# Designing a minibinder against an Actinomyces UspA domain

The target is a UspA domain-containing protein from Actinomyces, possibly a single domain of it. The site combines a strand available for backbone pairing with neighboring helices that carry hydrophobic and charged side chains.

Target sequence: MAIVLSYHGNRESEAALQEALRLADVRRTSVVVVLARRESEDDARTAEDAEELLWSHLRHADIPFEIRHTQHEQEVADAVLDAAEEISADLIVLGLRPGGSGRTTVGPNASRILLDAPCPVVTTTTHR

Starting 64-residue binder: SKYINIFEFPDGIALVFAVKSKEAYLELSDIVNKAYEENKDTLDNDELLEKILKIIDEFLKENS

Here is the predicted structure of the unmutated complex.
Amino acid sequence: MAIVLSYHGNRESEAALQEALRLADVRRTSVVVVLARRESEDDARTAEDAEELLWSHLRHADIPFEIRHTQHEQEVADAVLDAAEEISADLIVLGLRPGGSGRTTVGPNASRILLDAPCPVVTTTTHR
Amino acid sequence: SKYINIFEFPDGIALVFAVKSKEAYLELSDIVNKAYEENKDTLDNDELLEKILKIIDEFLKENS
Repeated sequence: MAIVLSYHGNRESEAALQEALRLADVRRTSVVVVLARRESEDDARTAEDAEELLWSHLRHADIPFEIRHTQHEQEVADAVLDAAEEISADLIVLGLRPGGSGRTTVGPNASRILLDAPCPVVTTTTHR
Repeated sequence: SKYINIFEFPDGIALVFAVKSKEAYLELSDIVNKAYEENKDTLDNDELLEKILKIIDEFLKENS
């Protein structure tokens, strides 16, 4: 039993990571973190920076974890949904970007996850 | 058919979960709202979230 989330090193995914780690600690379970991977030097360097940030959080959390990289051209939603199905995840945690006027923005990957998740999804935002 | 339920906490966290019938949707919605109302004054939002997630998980296992 594990919690699945995606991480990109941005503000909303930082909030999602912290919530996932808190829930995993309370539930005494592990996290699977899906990290986007790109072929270009800019994408590869960005993924490495995001992975370093991710490690800085995980090193101190005392939570069992696995980092999964997306394949070339794989959509993040596919990677998250595939991981959740594969491991029979009991929860997905999803960071949503605040929209204008405090409204939440739901992108295409987030929409697919919310509609197709095989388990409950917890969403977080940074704009309470 | 798929019925998607959304429960929002005051702090901006939301729970999204699906059931396969309208009857299950209505029943689970009532159970979740009742649990929230009964516990919101004694549990903090983190404790409430975990309690409600456990209720949803148990419901979904029994109605899958």

All structures and binding outcomes here are computed, not measured.

Initially, the binder's second strand pairs with target Val121 and Thr123, its second helix lies against target Arg22, Leu23, Val26 and Arg27, and its N-terminal end meets target Leu115. Residues belong to the binder unless labeled as the target's. Each candidate is built on and compared with the best design so far, and mutations carry forward only where stated.

## The paired strand and second helix

The prediction for p.Lys2Arg/p.Ala14Glu lists the effect on binding as unfavorable. In the N-terminal loop, Arg2 hydrogen-bonds to the backbone of target Ala117 as well as Leu115, while Glu14 stays paired with target Thr123. Contacts are gained, so they don't explain the decline.

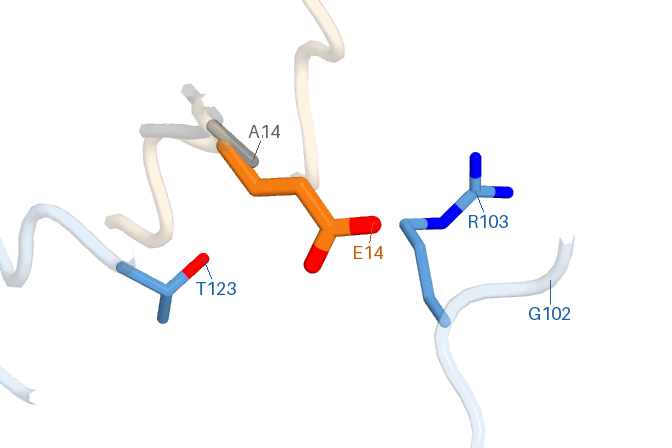
Mutation p.Ala14Glu, old side chain gray and new orange, with target Gly102, Arg103 and Thr123 in blue. Only one of the repeated predictions is pictured each time, with dashes for its possible hydrogen bonds; the description keeps to bonds found in a majority of the models.

The model says p.Asp46Ser/p.Leu49Ala/p.Leu60Val greatly weakens the interface. No reliable bound arrangement emerges. These helix positions previously supplied a salt bridge to target Arg22 and packing against target Leu23 and Pro120, so shortening all three probably removes too much support.

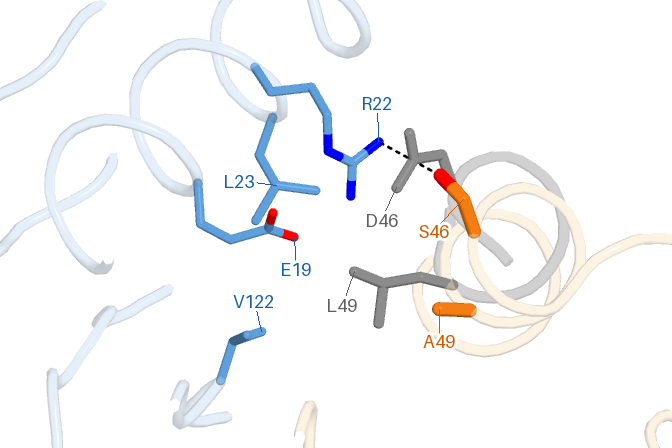
Mutations p.Asp46Ser/p.Leu49Ala with target Glu19, Arg22, Leu23 and Val122.

If the binder takes on p.Lys2Asn/p.Val32Ile/p.Leu49Met, its engagement is expected to suffer. Asn2 loses the hydrogen bond to target Leu115, and Met49 only grazes target Leu23, where leucine sat snugly. Either loss could matter; position 32, in the first helix, has no lasting contact either way.

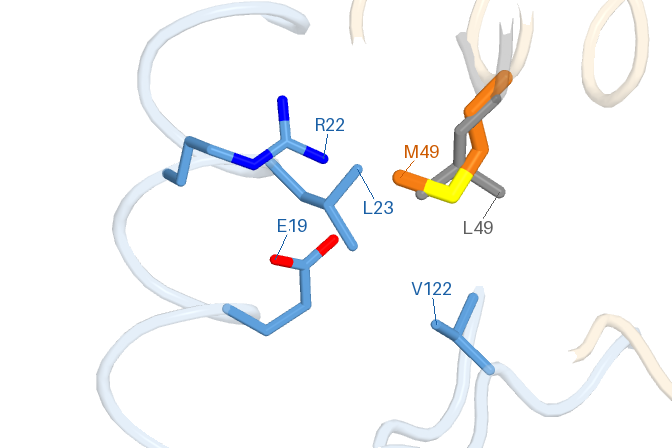
Mutation p.Leu49Met with target Glu19, Arg22, Leu23 and Val122.

For p.Leu15Arg/p.Asp46Met/p.Leu60Phe, the computed effect is strongly unfavorable. The binder cannot be placed with confidence. Leu15, on the paired strand, rested against target Val122, so burying a charge there is a plausible cause, though the helix mutations may contribute.

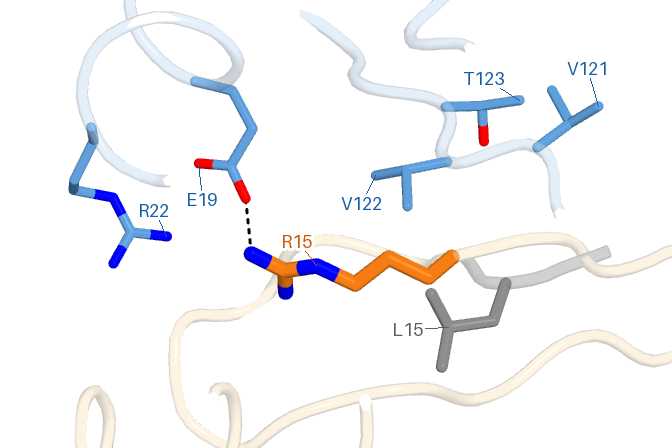
Mutation p.Leu15Arg with target Glu19, Arg22 and Val122.

According to the model, p.Glu50Lys/p.Leu53Ile weakens the interface. Reversing the charge at helix position 50 removes the salt bridge to target Arg27, and the lysine lies against target Leu23 instead. Ile53 keeps target Leu91 but loses target Val122, so both charge and shape may be involved.

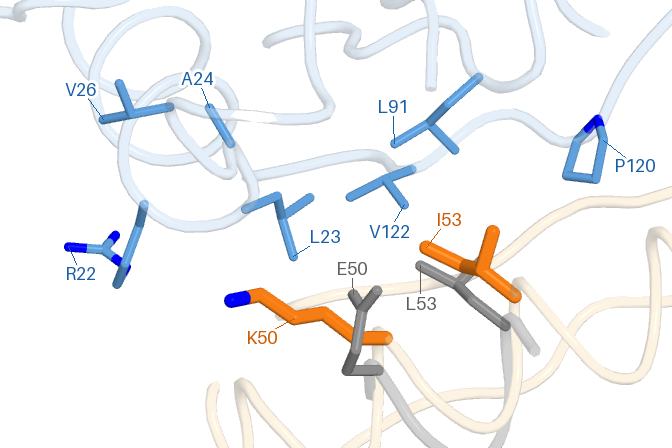
Mutations p.Glu50Lys/p.Leu53Ile with target Leu23, Val26, Leu91 and Val122.

With p.Ala14Tyr/p.Val16Ile/p.Leu53Val, predicted engagement is severely impaired. Strand pairing survives, and Ile16 adds contact with target Thr123, but Val53 and Leu15 both lose target Val122. Valine may be too short to fill the space between helix and target strand.

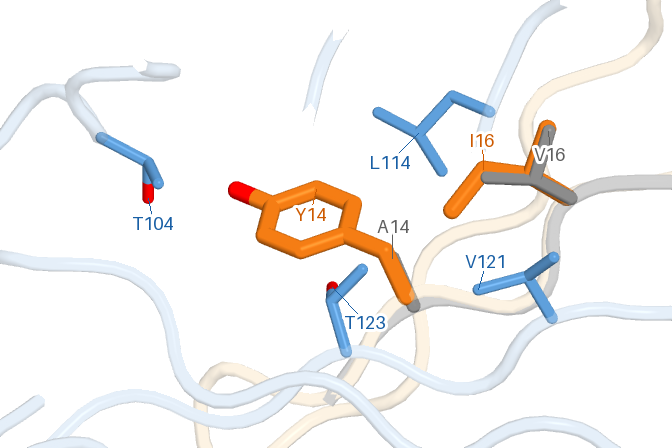
Mutations p.Ala14Tyr/p.Val16Ile with target Thr104, Leu114, Val121 and Thr123.

The prediction for p.Lys2Val/p.Ile4Thr/p.Leu49His is strongly unfavorable. The hydrogen bond to target Leu115 disappears, and Thr4, on the first strand, hardly reaches that leucine. His49 trades packing against target Leu23 for a hydrogen bond to target Arg22, probably poor compensation for the lost hydrophobic contact.

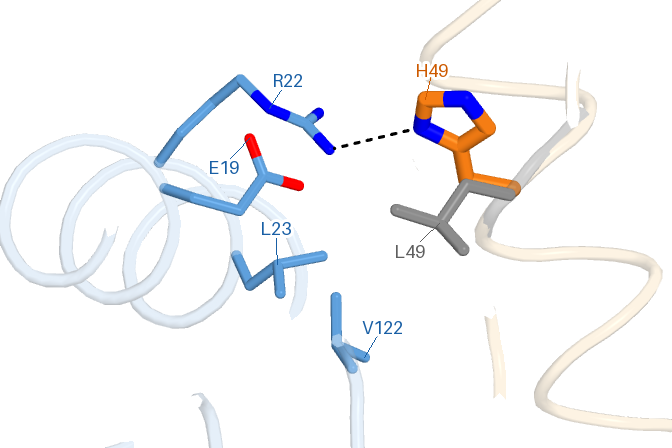
Mutation p.Leu49His with target Glu19, Arg22, Leu23 and Val122.

The model says p.Leu15Phe/p.Glu50Asp weakens the interface sharply. Phe15 still meets target Val122, but the shorter Asp50 switches its salt bridge from target Arg27 to target Arg22. That switch, or crowding by the new ring, could be responsible.

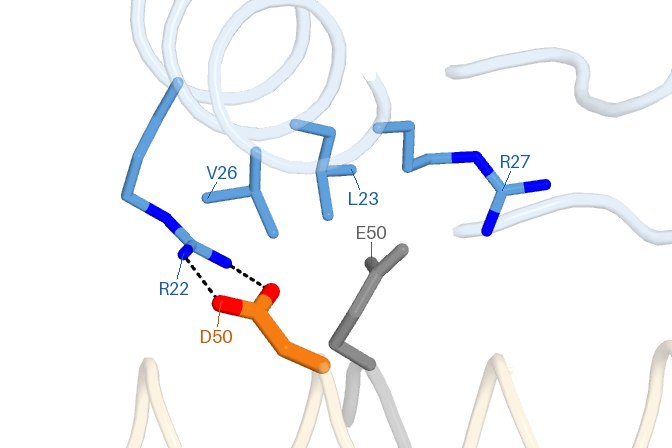
Mutation p.Glu50Asp with target Arg22, Leu23, Val26 and Arg27.

If the binder takes on p.Ile13Val/p.Ala14Arg/p.Leu53Asp, engagement is expected to fall steeply. The model finds no convincing complex. Leu53 sat against target Leu91 and Val122, a greasy setting likely to penalize a carboxylate, although the strand mutations cannot be excluded.

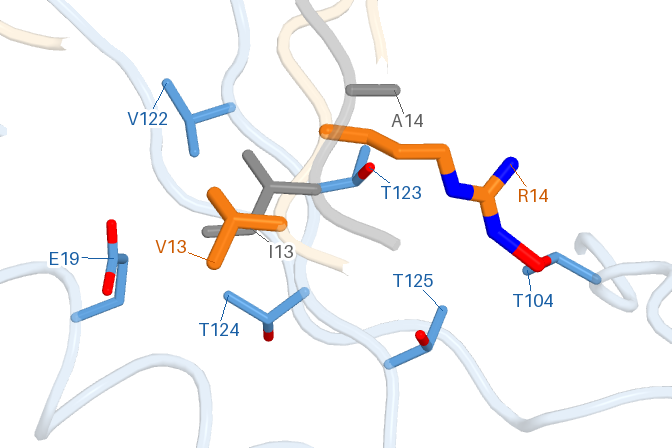
Mutations p.Ile13Val/p.Ala14Arg with target Glu19, Thr104 and Val122 through Thr125.

## The loop before the strand and the helix face

For p.Asp11Lys/p.Glu50Asn, the predicted effect on binding is favorable. Asn50 keeps the packing against target Val26 and Arg27, replacing the salt bridge with a hydrogen bond. Loop residue 11 leaves target Arg128, and Gly12 gains a backbone hydrogen bond with target Thr125, which may help by extending the strand pairing. Both mutations carry forward in the new best design so far.

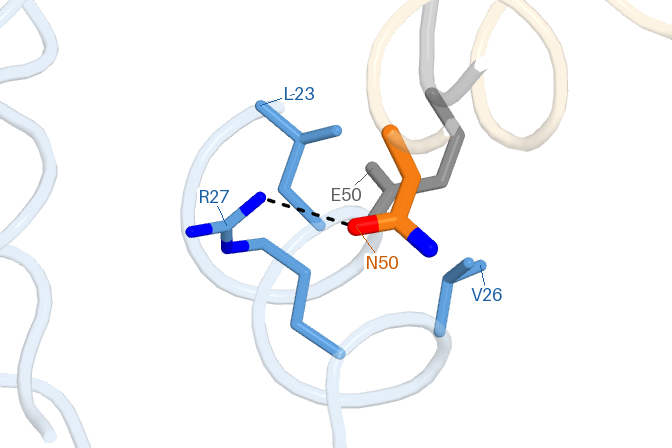
Mutation p.Glu50Asn with target Leu23, Val26 and Arg27.

In the model, p.Lys11Glu/p.Asp46Trp weakens the interface. Residue 11 still only brushes target Thr125. Trp46 removes a repulsion with target Glu19 and reaches target Val26, but gives up the salt bridge to target Arg22. Its bulk, or the loop's restored negative charge, may be the cost.

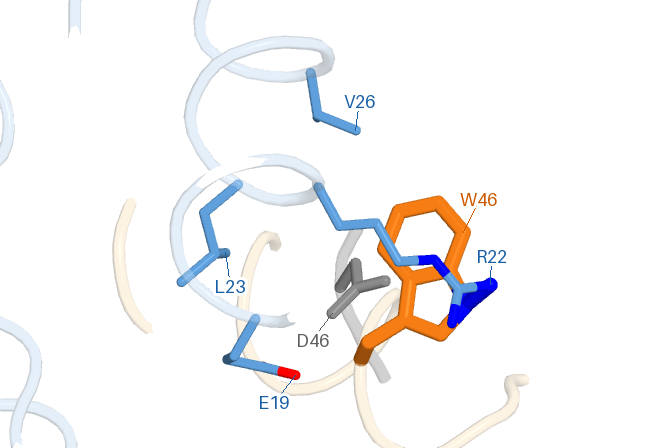
Mutation p.Asp46Trp with target Glu19, Arg22, Leu23 and Val26.

With p.Gly12Tyr/p.Val16Ile, engagement is predicted to be much poorer. Tyr12 adds side-chain contacts with target Thr125 and His127, Ile16 adds target Thr123, and the backbone pairing holds. These contacts don't account for the result.

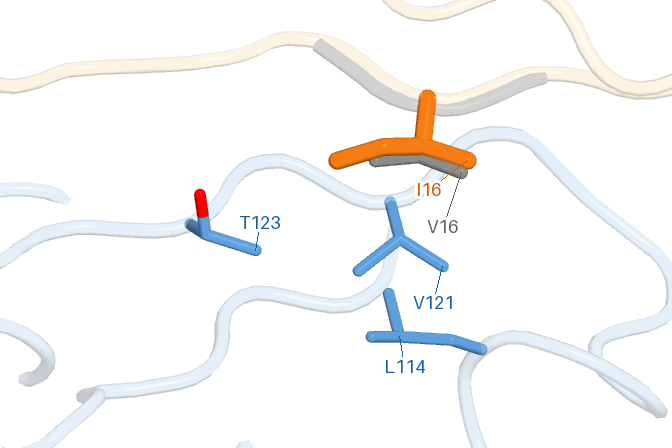
Mutation p.Val16Ile with target Leu114, Val121 and Thr123.

The computed effect of p.Ile13Pro/p.Ala14Ser is strongly unfavorable. Ser14 still pairs with target Thr123, but Gly12 loses target Thr125 and Asn50 loses target Arg27. Proline, with its constrained backbone and missing amide hydrogen, probably distorts the start of the strand.

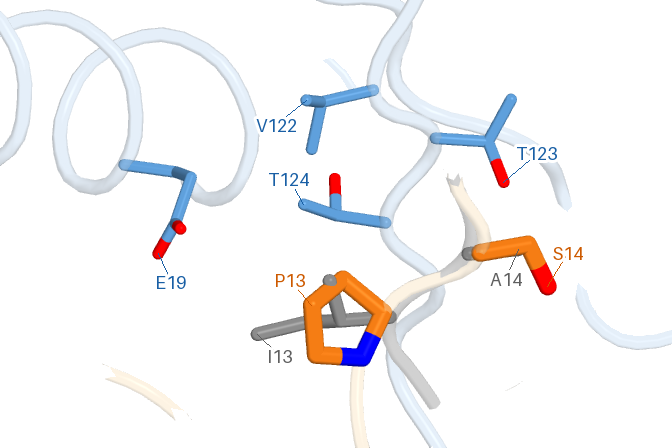
Mutations p.Ile13Pro/p.Ala14Ser with target Glu19 and Val122 through Thr124.

The model says p.Ile52Val/p.Lys54Arg/p.Asp57Glu leaves the interface about as strong. None of these helix positions has a stable target contact in the best design so far. Glu57 now forms a salt bridge with target Arg27, while Arg54 brings a positive charge near it, so the effects may cancel.

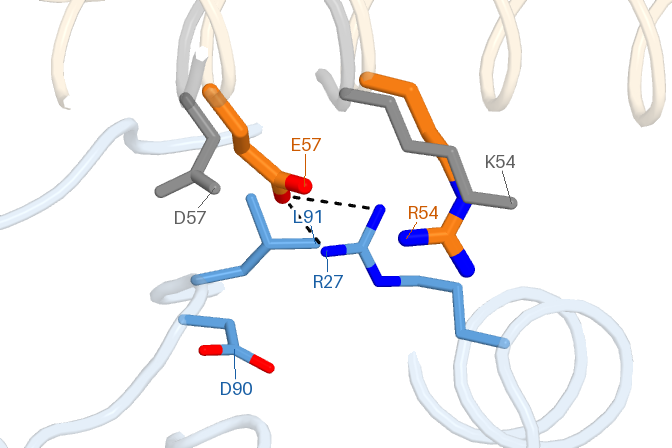
Mutations p.Lys54Arg/p.Asp57Glu with target Arg27, Asp90 and Leu91.

If the binder takes on p.Phe17Val/p.Asp46Leu/p.Ile56Val, its engagement is predicted to be enhanced. Leu46 gives up a salt bridge but nestles against target Arg22, Leu23 and Val26, and no longer repels target Glu19. Val17 loosens the strand's contact with target Pro120, which residue 56 still only skims. Leucine's fit is a plausible explanation, though it isn't tested alone. All three mutations carry forward.

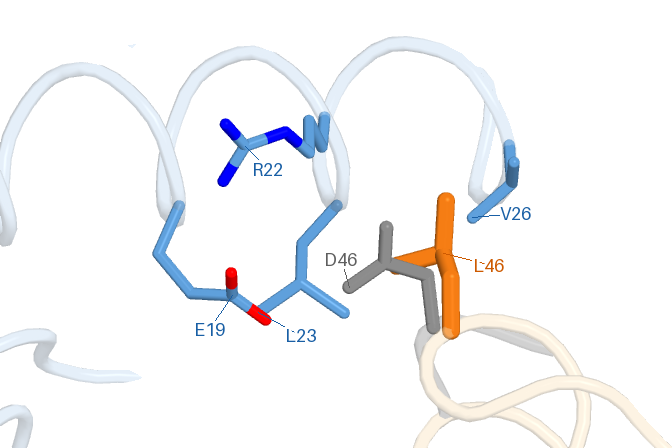
Mutation p.Asp46Leu with target Glu19, Arg22, Leu23 and Val26.

## Side chains along the target strand

The prediction for p.Gly12Ala/p.Val16Phe lists the effect on binding as roughly null. Both positions keep their backbone hydrogen bonds. Ala12 adds packing against target Thr125, and Phe16 covers target Thr123 as well as Leu114, suggesting room for these larger groups but little net reward.

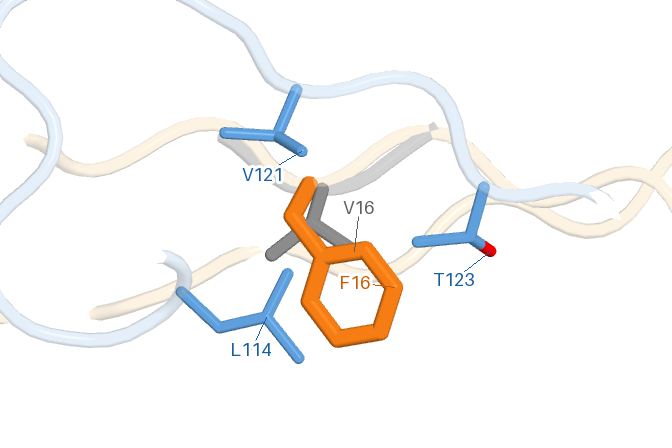
Mutation p.Val16Phe with target Leu114, Val121 and Thr123.

According to the model, p.Leu15Phe/p.Leu53Met/p.Asp57Glu leaves binding essentially unchanged. Phe15 presses against target Pro120 and Val122, which leucine only brushed, while Met53 lets go of target Val122. One may compensate for the other. Glu57 retains the salt bridge that Asp57 now makes with target Arg27.

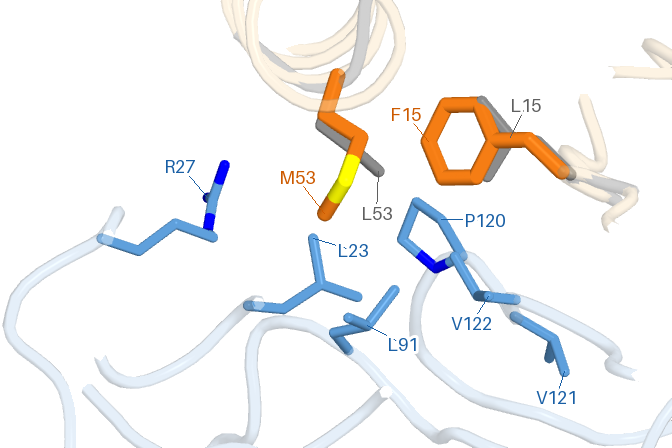
Mutations p.Leu15Phe/p.Leu53Met with target Arg27, Leu91, Pro120 and Val122.

With p.Ala14Asn/p.Val17Ser/p.Asp57Arg, engagement is expected to be impaired. Asn14 stays paired, but Ser17 loses its light touch on target Pro120. Arg57 forms a salt bridge with target Asp90 instead of target Arg27, and Asn50 loses its hold on target Val26 and Arg27, suggesting that the helix sits less well.

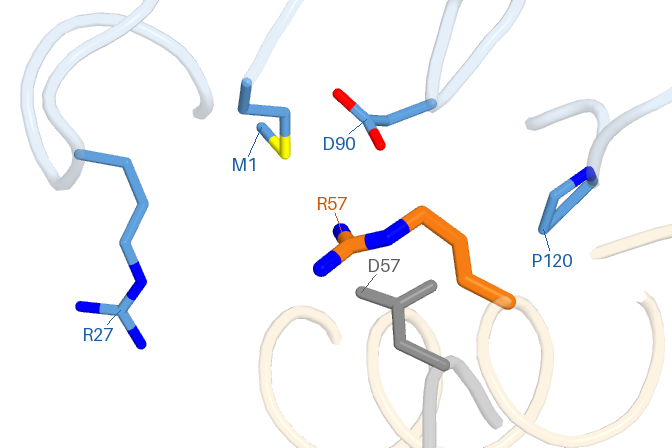
Mutation p.Asp57Arg with target Arg27, Asp90 and Pro120.

## The whole interface

The best design overall carries p.Asp11Lys/p.Phe17Val/p.Asp46Leu/p.Glu50Asn/p.Ile56Val. It is predicted to bind far better than the starting design, with a confidently modeled interface.

Final sequence: SKYINIFEFPKGIALVVAVKSKEAYLELSDIVNKAYEENKDTLDNLELLNKILKIVDEFLKENS

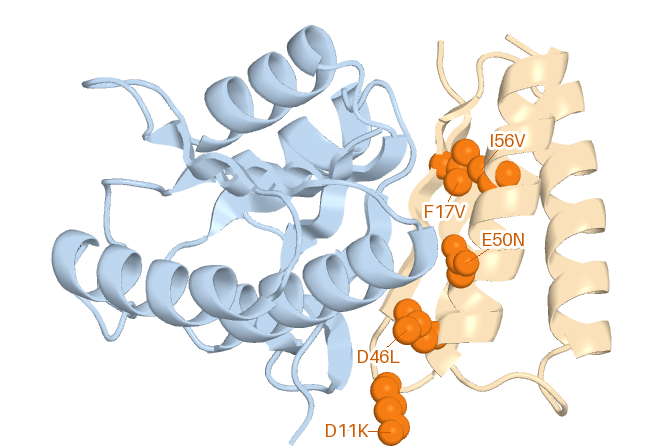
The final complex, target pale blue and binder pale orange, with side chains that differ from the start as orange spheres.

The predictions favor a strand whose backbone at Gly12, Ala14 and Val16 pairs with target Thr125, Thr123 and Val121. Alongside it, Ile13 rests against target Glu19 and Thr124, a hydrophobic residue 16 covers target Leu114, and Lys2 makes polar contacts with target Leu115 and Asp116.

On the helix, they favor leucines at 46, 49, 53 and 60, covering target Leu23, Val26, Leu91, Pro120 and Val122. Target Arg27 is met by a hydrogen-bonding asparagine at 50 and an acid at 57.

Because the mutations come in groups, the warnings are inferences. The predictions disfavor candidates with proline in the paired strand, isoleucine at 16, charge at 15 or 53, short or β-branched residues at 53, replacements for Leu49, or positive charge at 50 or 57. Extra contacts alone are no reason to expect tighter binding.